# Fitting a helical minibinder to a phosphohexomutase domain

A phenylalanine on a target helix is the landmark of this site, amid a methionine, leucines and a lysine. Nearby lie a strand, a loop, and another helix bearing a tyrosine and an arginine. The target is an alpha-D-phosphohexomutase alpha/beta/alpha domain-containing protein from the Parcubacteria group.

Target sequence: MKMNPSIFKTYDIRGIYPEEVNEEAIFEISKALGRYFGGGEILVARDGRLSSPQLYRAAIRGLLASREHSQKNRIIKLGIATTPMFYFLVGKLRAEGGIMITASHNPKNYNGLKAMGRGVKFINGKLMLKIVKKSKQ

Starting binder, 73 residues: DAEIENKKEDLEEIEEEMDQLKRILKKLKKMDGDGGDEEQKDVTPKIKASIAELKAHYAQTKEAIKALKAENQ

Predicted structure:
């Protein structure tokens, strides 16, 4: 797997679909995040961009792959949500983690990924890169 | 046939998502018991809007399946 490290931004993942952010990258990032979360309920959501449905499904596939075939994480599919809705629900439902496919205000050919941990702790781009590198090693 | 089957899978996914959001609305109401907090009041309309958007997507996907079946016959 080869990912452009520039997609790991200060606060999240962002880049041009499909050249920088694509199904393969989102799958690998989400698999690594699933291992990092360790189990429990994991919320997954997306925005309404044209590329979001396939990236959202790739995130779900990555989380499933992190189960190592016998793990019992529970993936809670929110479908279409706003970022504030996603943040609120991760906290209110006391989820172990969450993944939101979105590029906020970026041009329409961009997409990305926001990640949250337990206690509504942001998982920024630097930490996600470390998680991905550790998951591969 | 593969295209129709993929769209049927999309319908199942949308139904699951709508059901999940409806369950979340019920859970949020029970968790606060006293009419909800300020954050819940701000988010509840967003959840309802997401359900409405999913309903629209469901209807569009059903129409696409109908059109594909008409083409195949």
């Amino acid at each position: 797997m080869k990912m452009n490290p520039s997609i790991f931004k200060t606060y999240d993942i962002r880049g041009i679909y499909p050249e920088e952010v694509n199904e393969e990258a989102i799958f690998e990032i989400s698999k690594a995040l699933g291992r990092y979360f360790g189990g429990g309920e994991i919320l997954v959501a997306r925005d309404g961009r044209l590329s979001s449905p396939q990236l959202y499904r790739a995130a779900i596939r990555g989380l499933l792959a992190s189960r190592e075939h016998s793990q019992k994480n529970r993936i809670i599919k929110l479908g279409i949500a706003t970022t504030p809705m996603f943040y609120f629900l991760v906290g209110k439902l006391r989820a172990e983690g969450g993944i939101m496919i979105t590029a906020s205000h970026n041009p329409k050919n961009y997409n990305g990924l926001k990640a949250m941990g337990r206690g509504v702790k942001f998982i920024n781009g630097k930490l996600m890169l470390k998680i991905v590198k550790k998951s591969k090693q | 046939d593969a295209e129709i089957e993929n769209k049927k899978e999309d319908l199942e996914e949308i139904e699951e998502e709508m059901d999940q959001l409806k369950r979340i609305l019920k859970k949020l109401k029970k968790m606060d018991g006293d009419g909800g907090d300020e954050e819940q009041k701000d988010v509840t309309p967003k959840i309802k809007a997401s359900i409405a958007e999913l309903k629209a997507h469901y209807a569009q996907t059903k129409e696409a399946i109908k059109a594909l079946k008409a083409e195949n016959q």

All structures and outcomes here are inferred from computer predictions, not measured. Each round makes changes to the baseline, the best binder so far, and is judged against it.

## 1. E17→N + M31→E

The E17→N + M31→E variant is predicted to bind far more loosely than the baseline. On the binder's first helix, E17 hydrogen-bonds to target Y56 and lies along K77, L78 and G79, while binder M31 rests against target K92. The variant cannot be placed reliably, so its contacts are unknown.

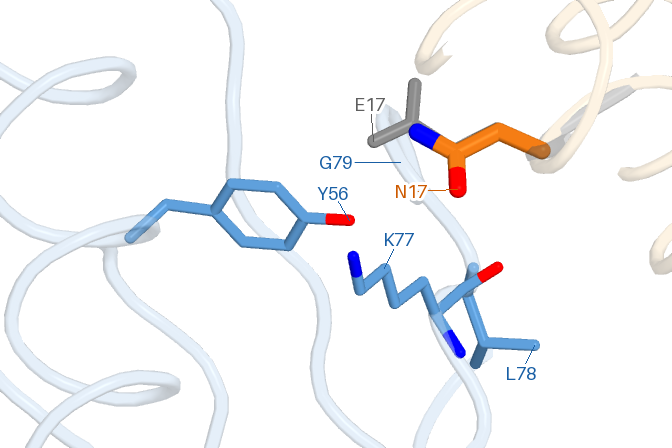
E17→N overlaid on the baseline pose near target Y56, K77, L78 and G79, with the old side chain gray, the new orange and the target blue. These views use one predicted model apiece and draw its polar contacts as dashes; only those that persist from model to model count as bonds in the text.

## 2. E17→N

E17→N alone greatly weakens predicted binding. Again no dependable binding arrangement emerges, so this change is enough to do the damage. Asparagine is shorter than glutamate and uncharged, and may cover the stretch around target K77 less well.

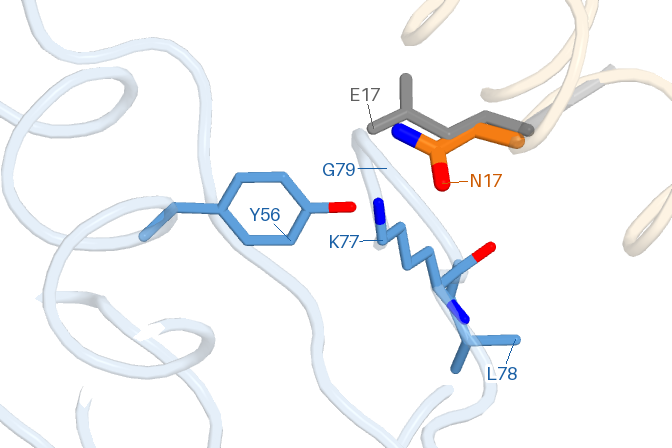
E17→N overlaid on the baseline pose, with target Y56, K77, L78 and G79.

## 3. E13→A + M31→W

E13→A + M31→W yields a much looser modelled binder. Alanine gives up a salt bridge to target R57, and tryptophan adds bulk where methionine meets target K92. The variant's placement is uncertain, and neither change can be singled out.

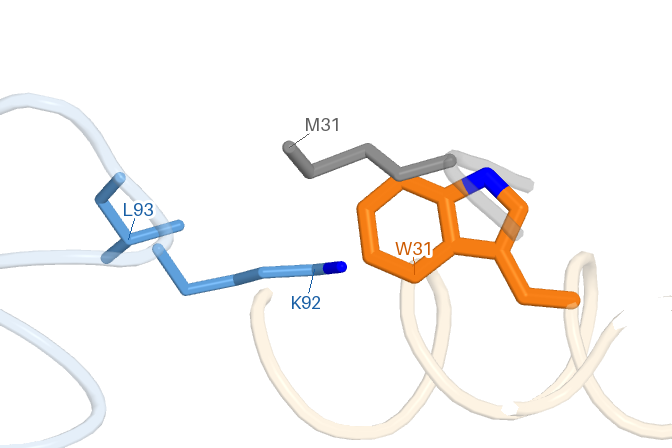
M31→W overlaid on the baseline pose, with target K92 and L93.

## 4. V43→F

V43→F is expected to weaken the complex. Valine, on the binder's second helix, sits against target M85 and F88. Phenylalanine keeps both and reaches target P84, but binder K46 loses contact with target M85. The ring may be too bulky here.

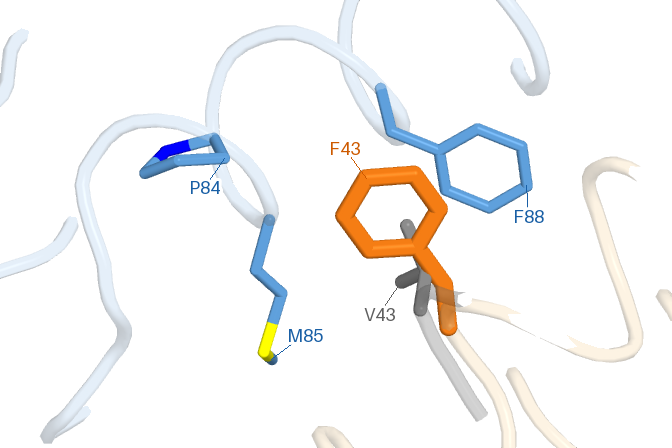
V43→F beside target P84, M85 and F88.

## 5. E13→L + L54→H

With E13→L + L54→H, predicted binding improves. On the first helix, leucine trades the salt bridge with target R57 for packing against it. On the second, histidine keeps the old contact with target I80, adds G79, and hydrogen-bonds to the backbone of L78, though binder L21 loses contact with that residue.

A polar ring plausibly suits exposed loop backbone better than leucine, whose side chain cannot hydrogen-bond, but either change could account for the gain. Both enter the baseline.

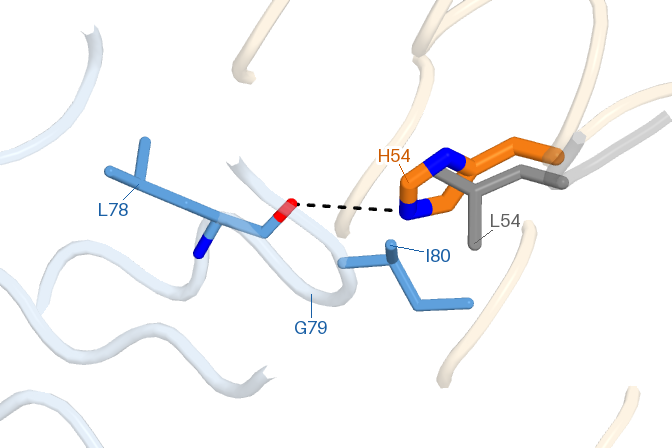
L54→H beside target L78, G79 and I80.

## 6. E17→N

There is reason to expect that E17→N makes binding much weaker on the new baseline. Asparagine retains the hydrogen bond to target Y56 and contact with L78 and G79, but misses K77. Binder E16 also stops packing against target K77, and binder H54 loses its backbone hydrogen bond. Binder Q20 and L21 gain contacts, apparently without making up the loss.

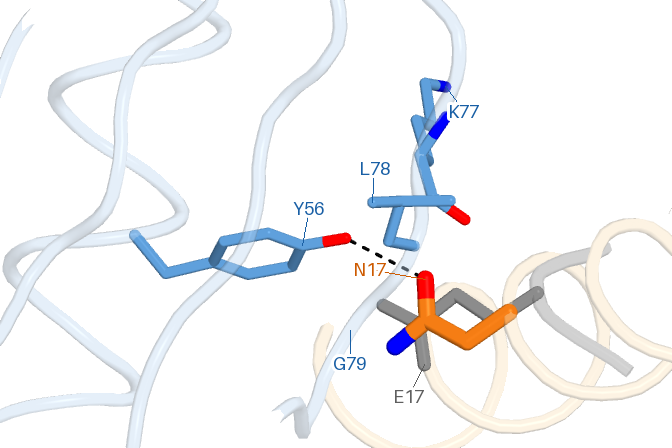
E17→N beside target Y56, K77, L78 and G79.

## 7. E16→D + K46→E

The E16→D + K46→E variant is predicted to be far looser than the baseline. The shorter aspartate keeps the salt bridge to target K77 but loses the packing. Binder position 46 only grazes target M85 with either charge. Elsewhere, binder R23 approaches the like-charged target R74, and several contacts with target F88 and K92 vanish. The two changes' effects cannot be separated.

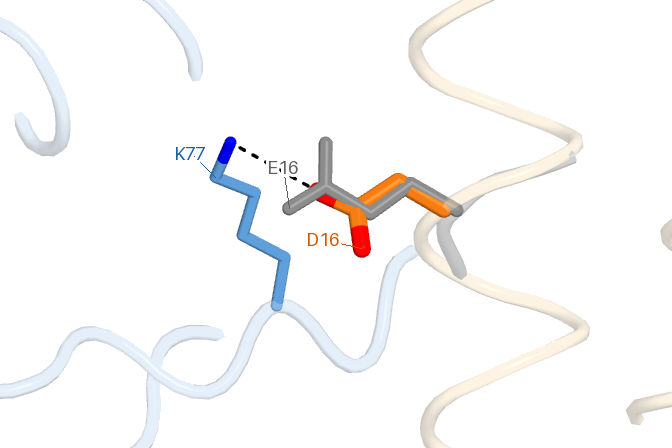
E16→D beside target K77.

## 8. M31→Y

M31→Y leaves predicted binding about as it is. Tyrosine lies against target K92 as methionine does, although binder K27 loses target L93. A ring seems to serve as well as a flexible chain along the lysine's hydrocarbon stem. The baseline keeps methionine.

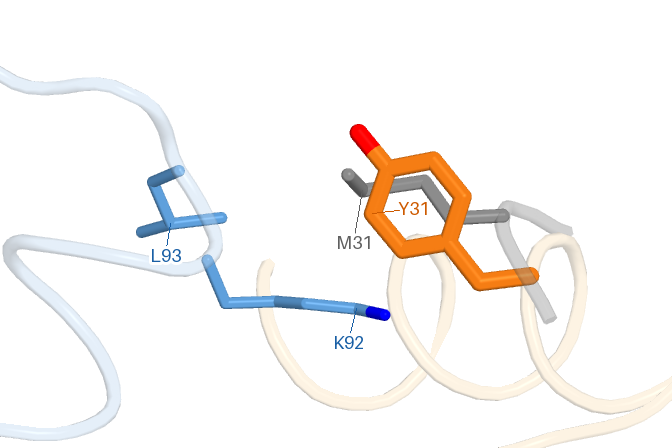
M31→Y beside target K92 and L93.

## 9. L28→Q + M31→D

L28→Q + M31→D yields a much looser computed complex. Leucine on the first helix spans target F88 and K92, whereas glutamine only brushes K92, and aspartate finds no lasting partner. The salt bridge from binder D37 to target K92 also goes. This patch appears to want nonpolar packing, for which a nearby negative charge is no substitute.

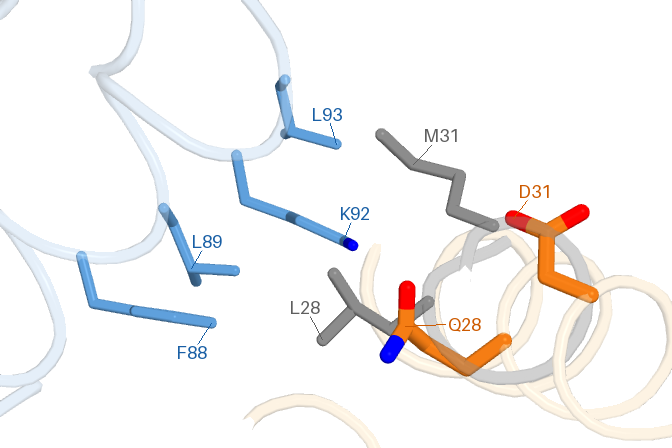
L28→Q + M31→D beside target F88, L89, K92 and L93.

## 10. Q20→H + L28→G

Q20→H + L28→G is expected to weaken the complex. Histidine retains glutamine's contact with target I76 and adds packing and a backbone hydrogen bond at K77. Glycine has no side chain to offer target F88 and K92, and binder I24, Q40 and V43 each lose a contact with that helix. These losses probably outweigh any gain at the strand.

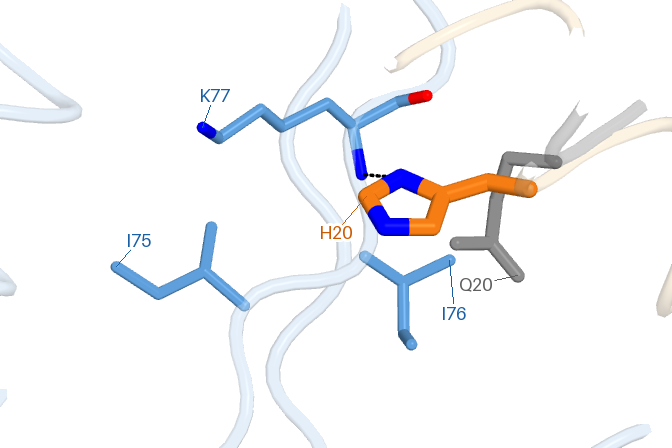
Q20→H beside target I75, I76 and K77.

## 11. L28→A

With L28→A, modelled binding weakens sharply. Alanine falls short of target F88 and K92, while binder I24 and K27 lose target L89 and L93, respectively. This isolated change suggests that leucine's bulk both fills the patch and steadies its neighbours.

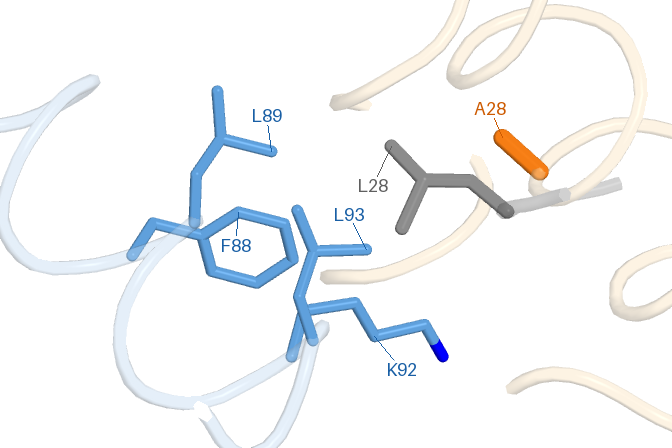
L28→A beside target F88, L89, K92 and L93.

## 12. E39→L

There is reason to expect that E39→L makes binding neither stronger nor weaker. Both side chains lean on target F88 from the binder's second helix, so the charge seems dispensable. The change is not kept.

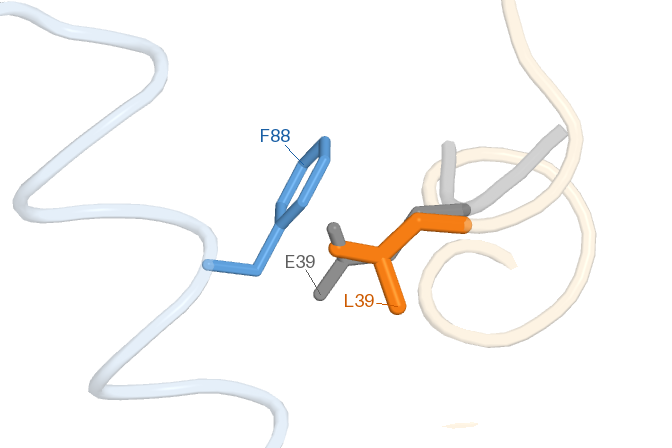
E39→L beside target F88.

## 13. Q40→I

The Q40→I variant is predicted to bind on par with the baseline. Glutamine contacts target F88; isoleucine instead meets target K92, which binder L28 releases. This looks like an even exchange, and glutamine stays.

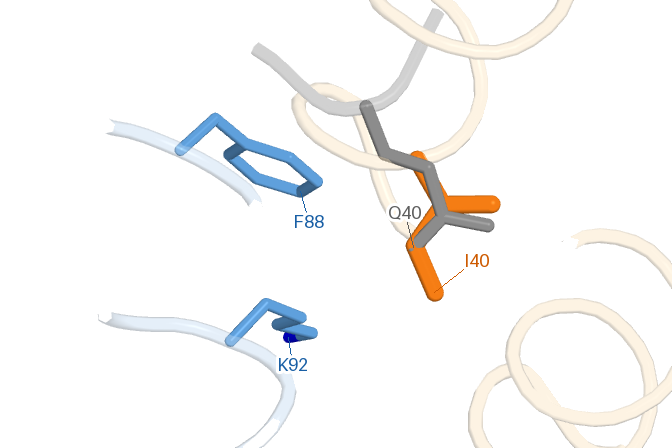
Q40→I beside target F88 and K92.

## 14. H57→L

H57→L strengthens predicted binding. Histidine on the binder's second helix only skims target R46, and leucine skims both R46 and I80. Such faint contacts do not explain the gain. The change joins the baseline.

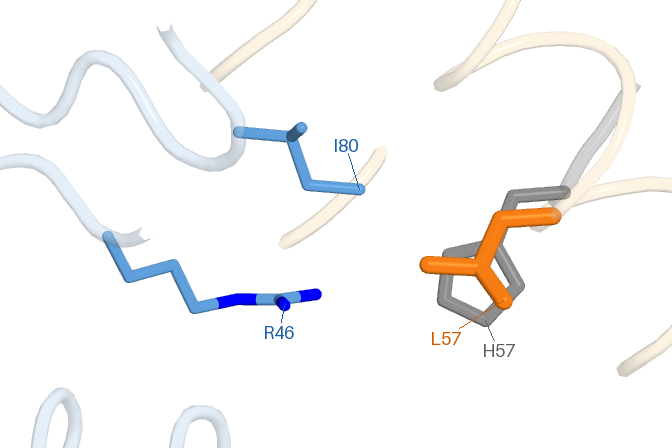
H57→L beside target R46 and I80.

## 15. E17→N + Q20→N

E17→N + Q20→N yields a binder predicted to roughly match the baseline. Binder N17 again keeps the hydrogen bond to target Y56 and loses K77. Binder N20 holds target I76 and adds a hydrogen bond to the K77 backbone, while binder N6 and E9 pick up target R57.

These contacts may offset the shorter residue at 17, though the baseline now also carries L57, so the cause is uncertain. Neither change is kept.

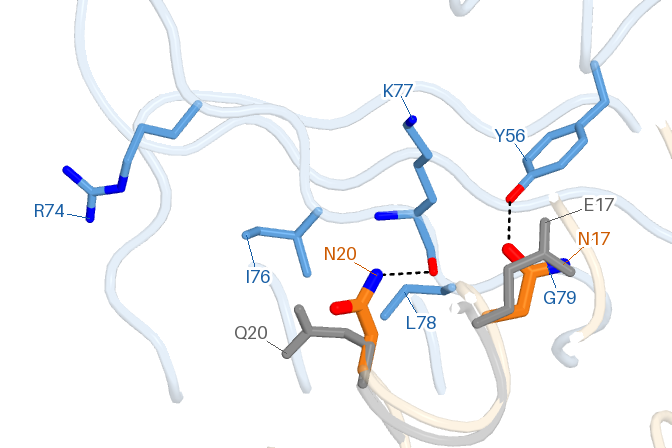
E17→N + Q20→N beside target Y56, R74, I76, K77, L78 and G79.

## 16. E17→N + M31→E

E17→N + M31→E is expected to weaken the present complex severely. As in round 1, it alters the binder residues facing target Y56, K77 and K92, and leaves no trustworthy structure from which to read new contacts.

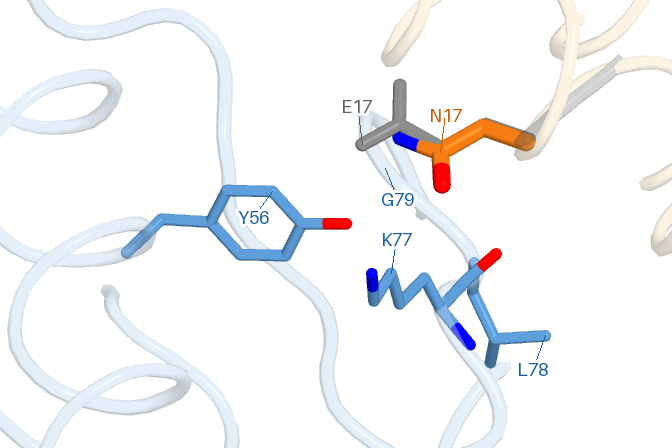
E17→N overlaid on the baseline pose, with target Y56, K77, L78 and G79.

## 17. K46→I

With K46→I, computed binding holds steady. Isoleucine keeps lysine's contact with target M85 and adds T82. Lysine's hydrocarbon stem may already provide enough packing, and it stays.

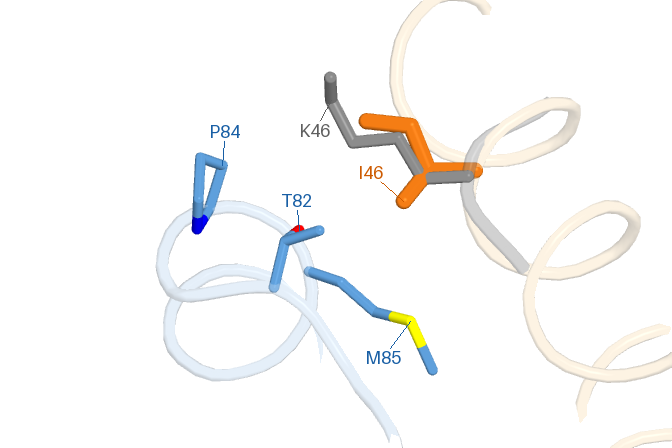
K46→I beside target T82, P84 and M85.

## The resulting design

The best design carries E13→L + L54→H + H57→L. It is predicted to bind far better than the start, with a confidently modelled interface.

Final binder: DAEIENKKEDLELIEEEMDQLKRILKKLKKMDGDGGDEEQKDVTPKIKASIAEHKALYAQTKEAIKALKAENQ

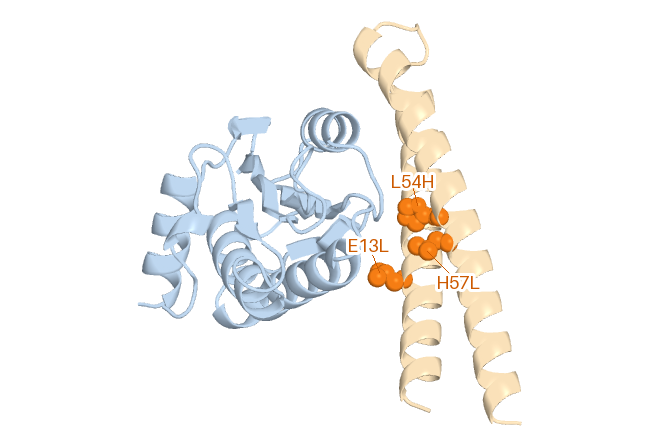
The final complex, with the target pale blue, the binder pale orange and the changed side chains as orange spheres.

## What this target wants

At target F88 and K92, the predictions favor nonpolar bulk: leucine at binder position 28, backed by methionine or tyrosine at 31. Along target Y56 and K77–G79, they favor the long glutamates at binder 16 and 17, though 16 is never changed alone. They also favor binder H54, hydrogen-bonded to the target loop's backbone, together with binder L13 against target R57, and leucine at binder 57 for unclear reasons.

Binder positions 39, 40 and 46 accept branched nonpolar residues without predicted gain. The predictions disfavor shrinking binder L28, making 28 and 31 polar together, and replacing V43 with phenylalanine. They also disfavor asparagine at 17, which is tolerated only alongside N20 in the L57 baseline.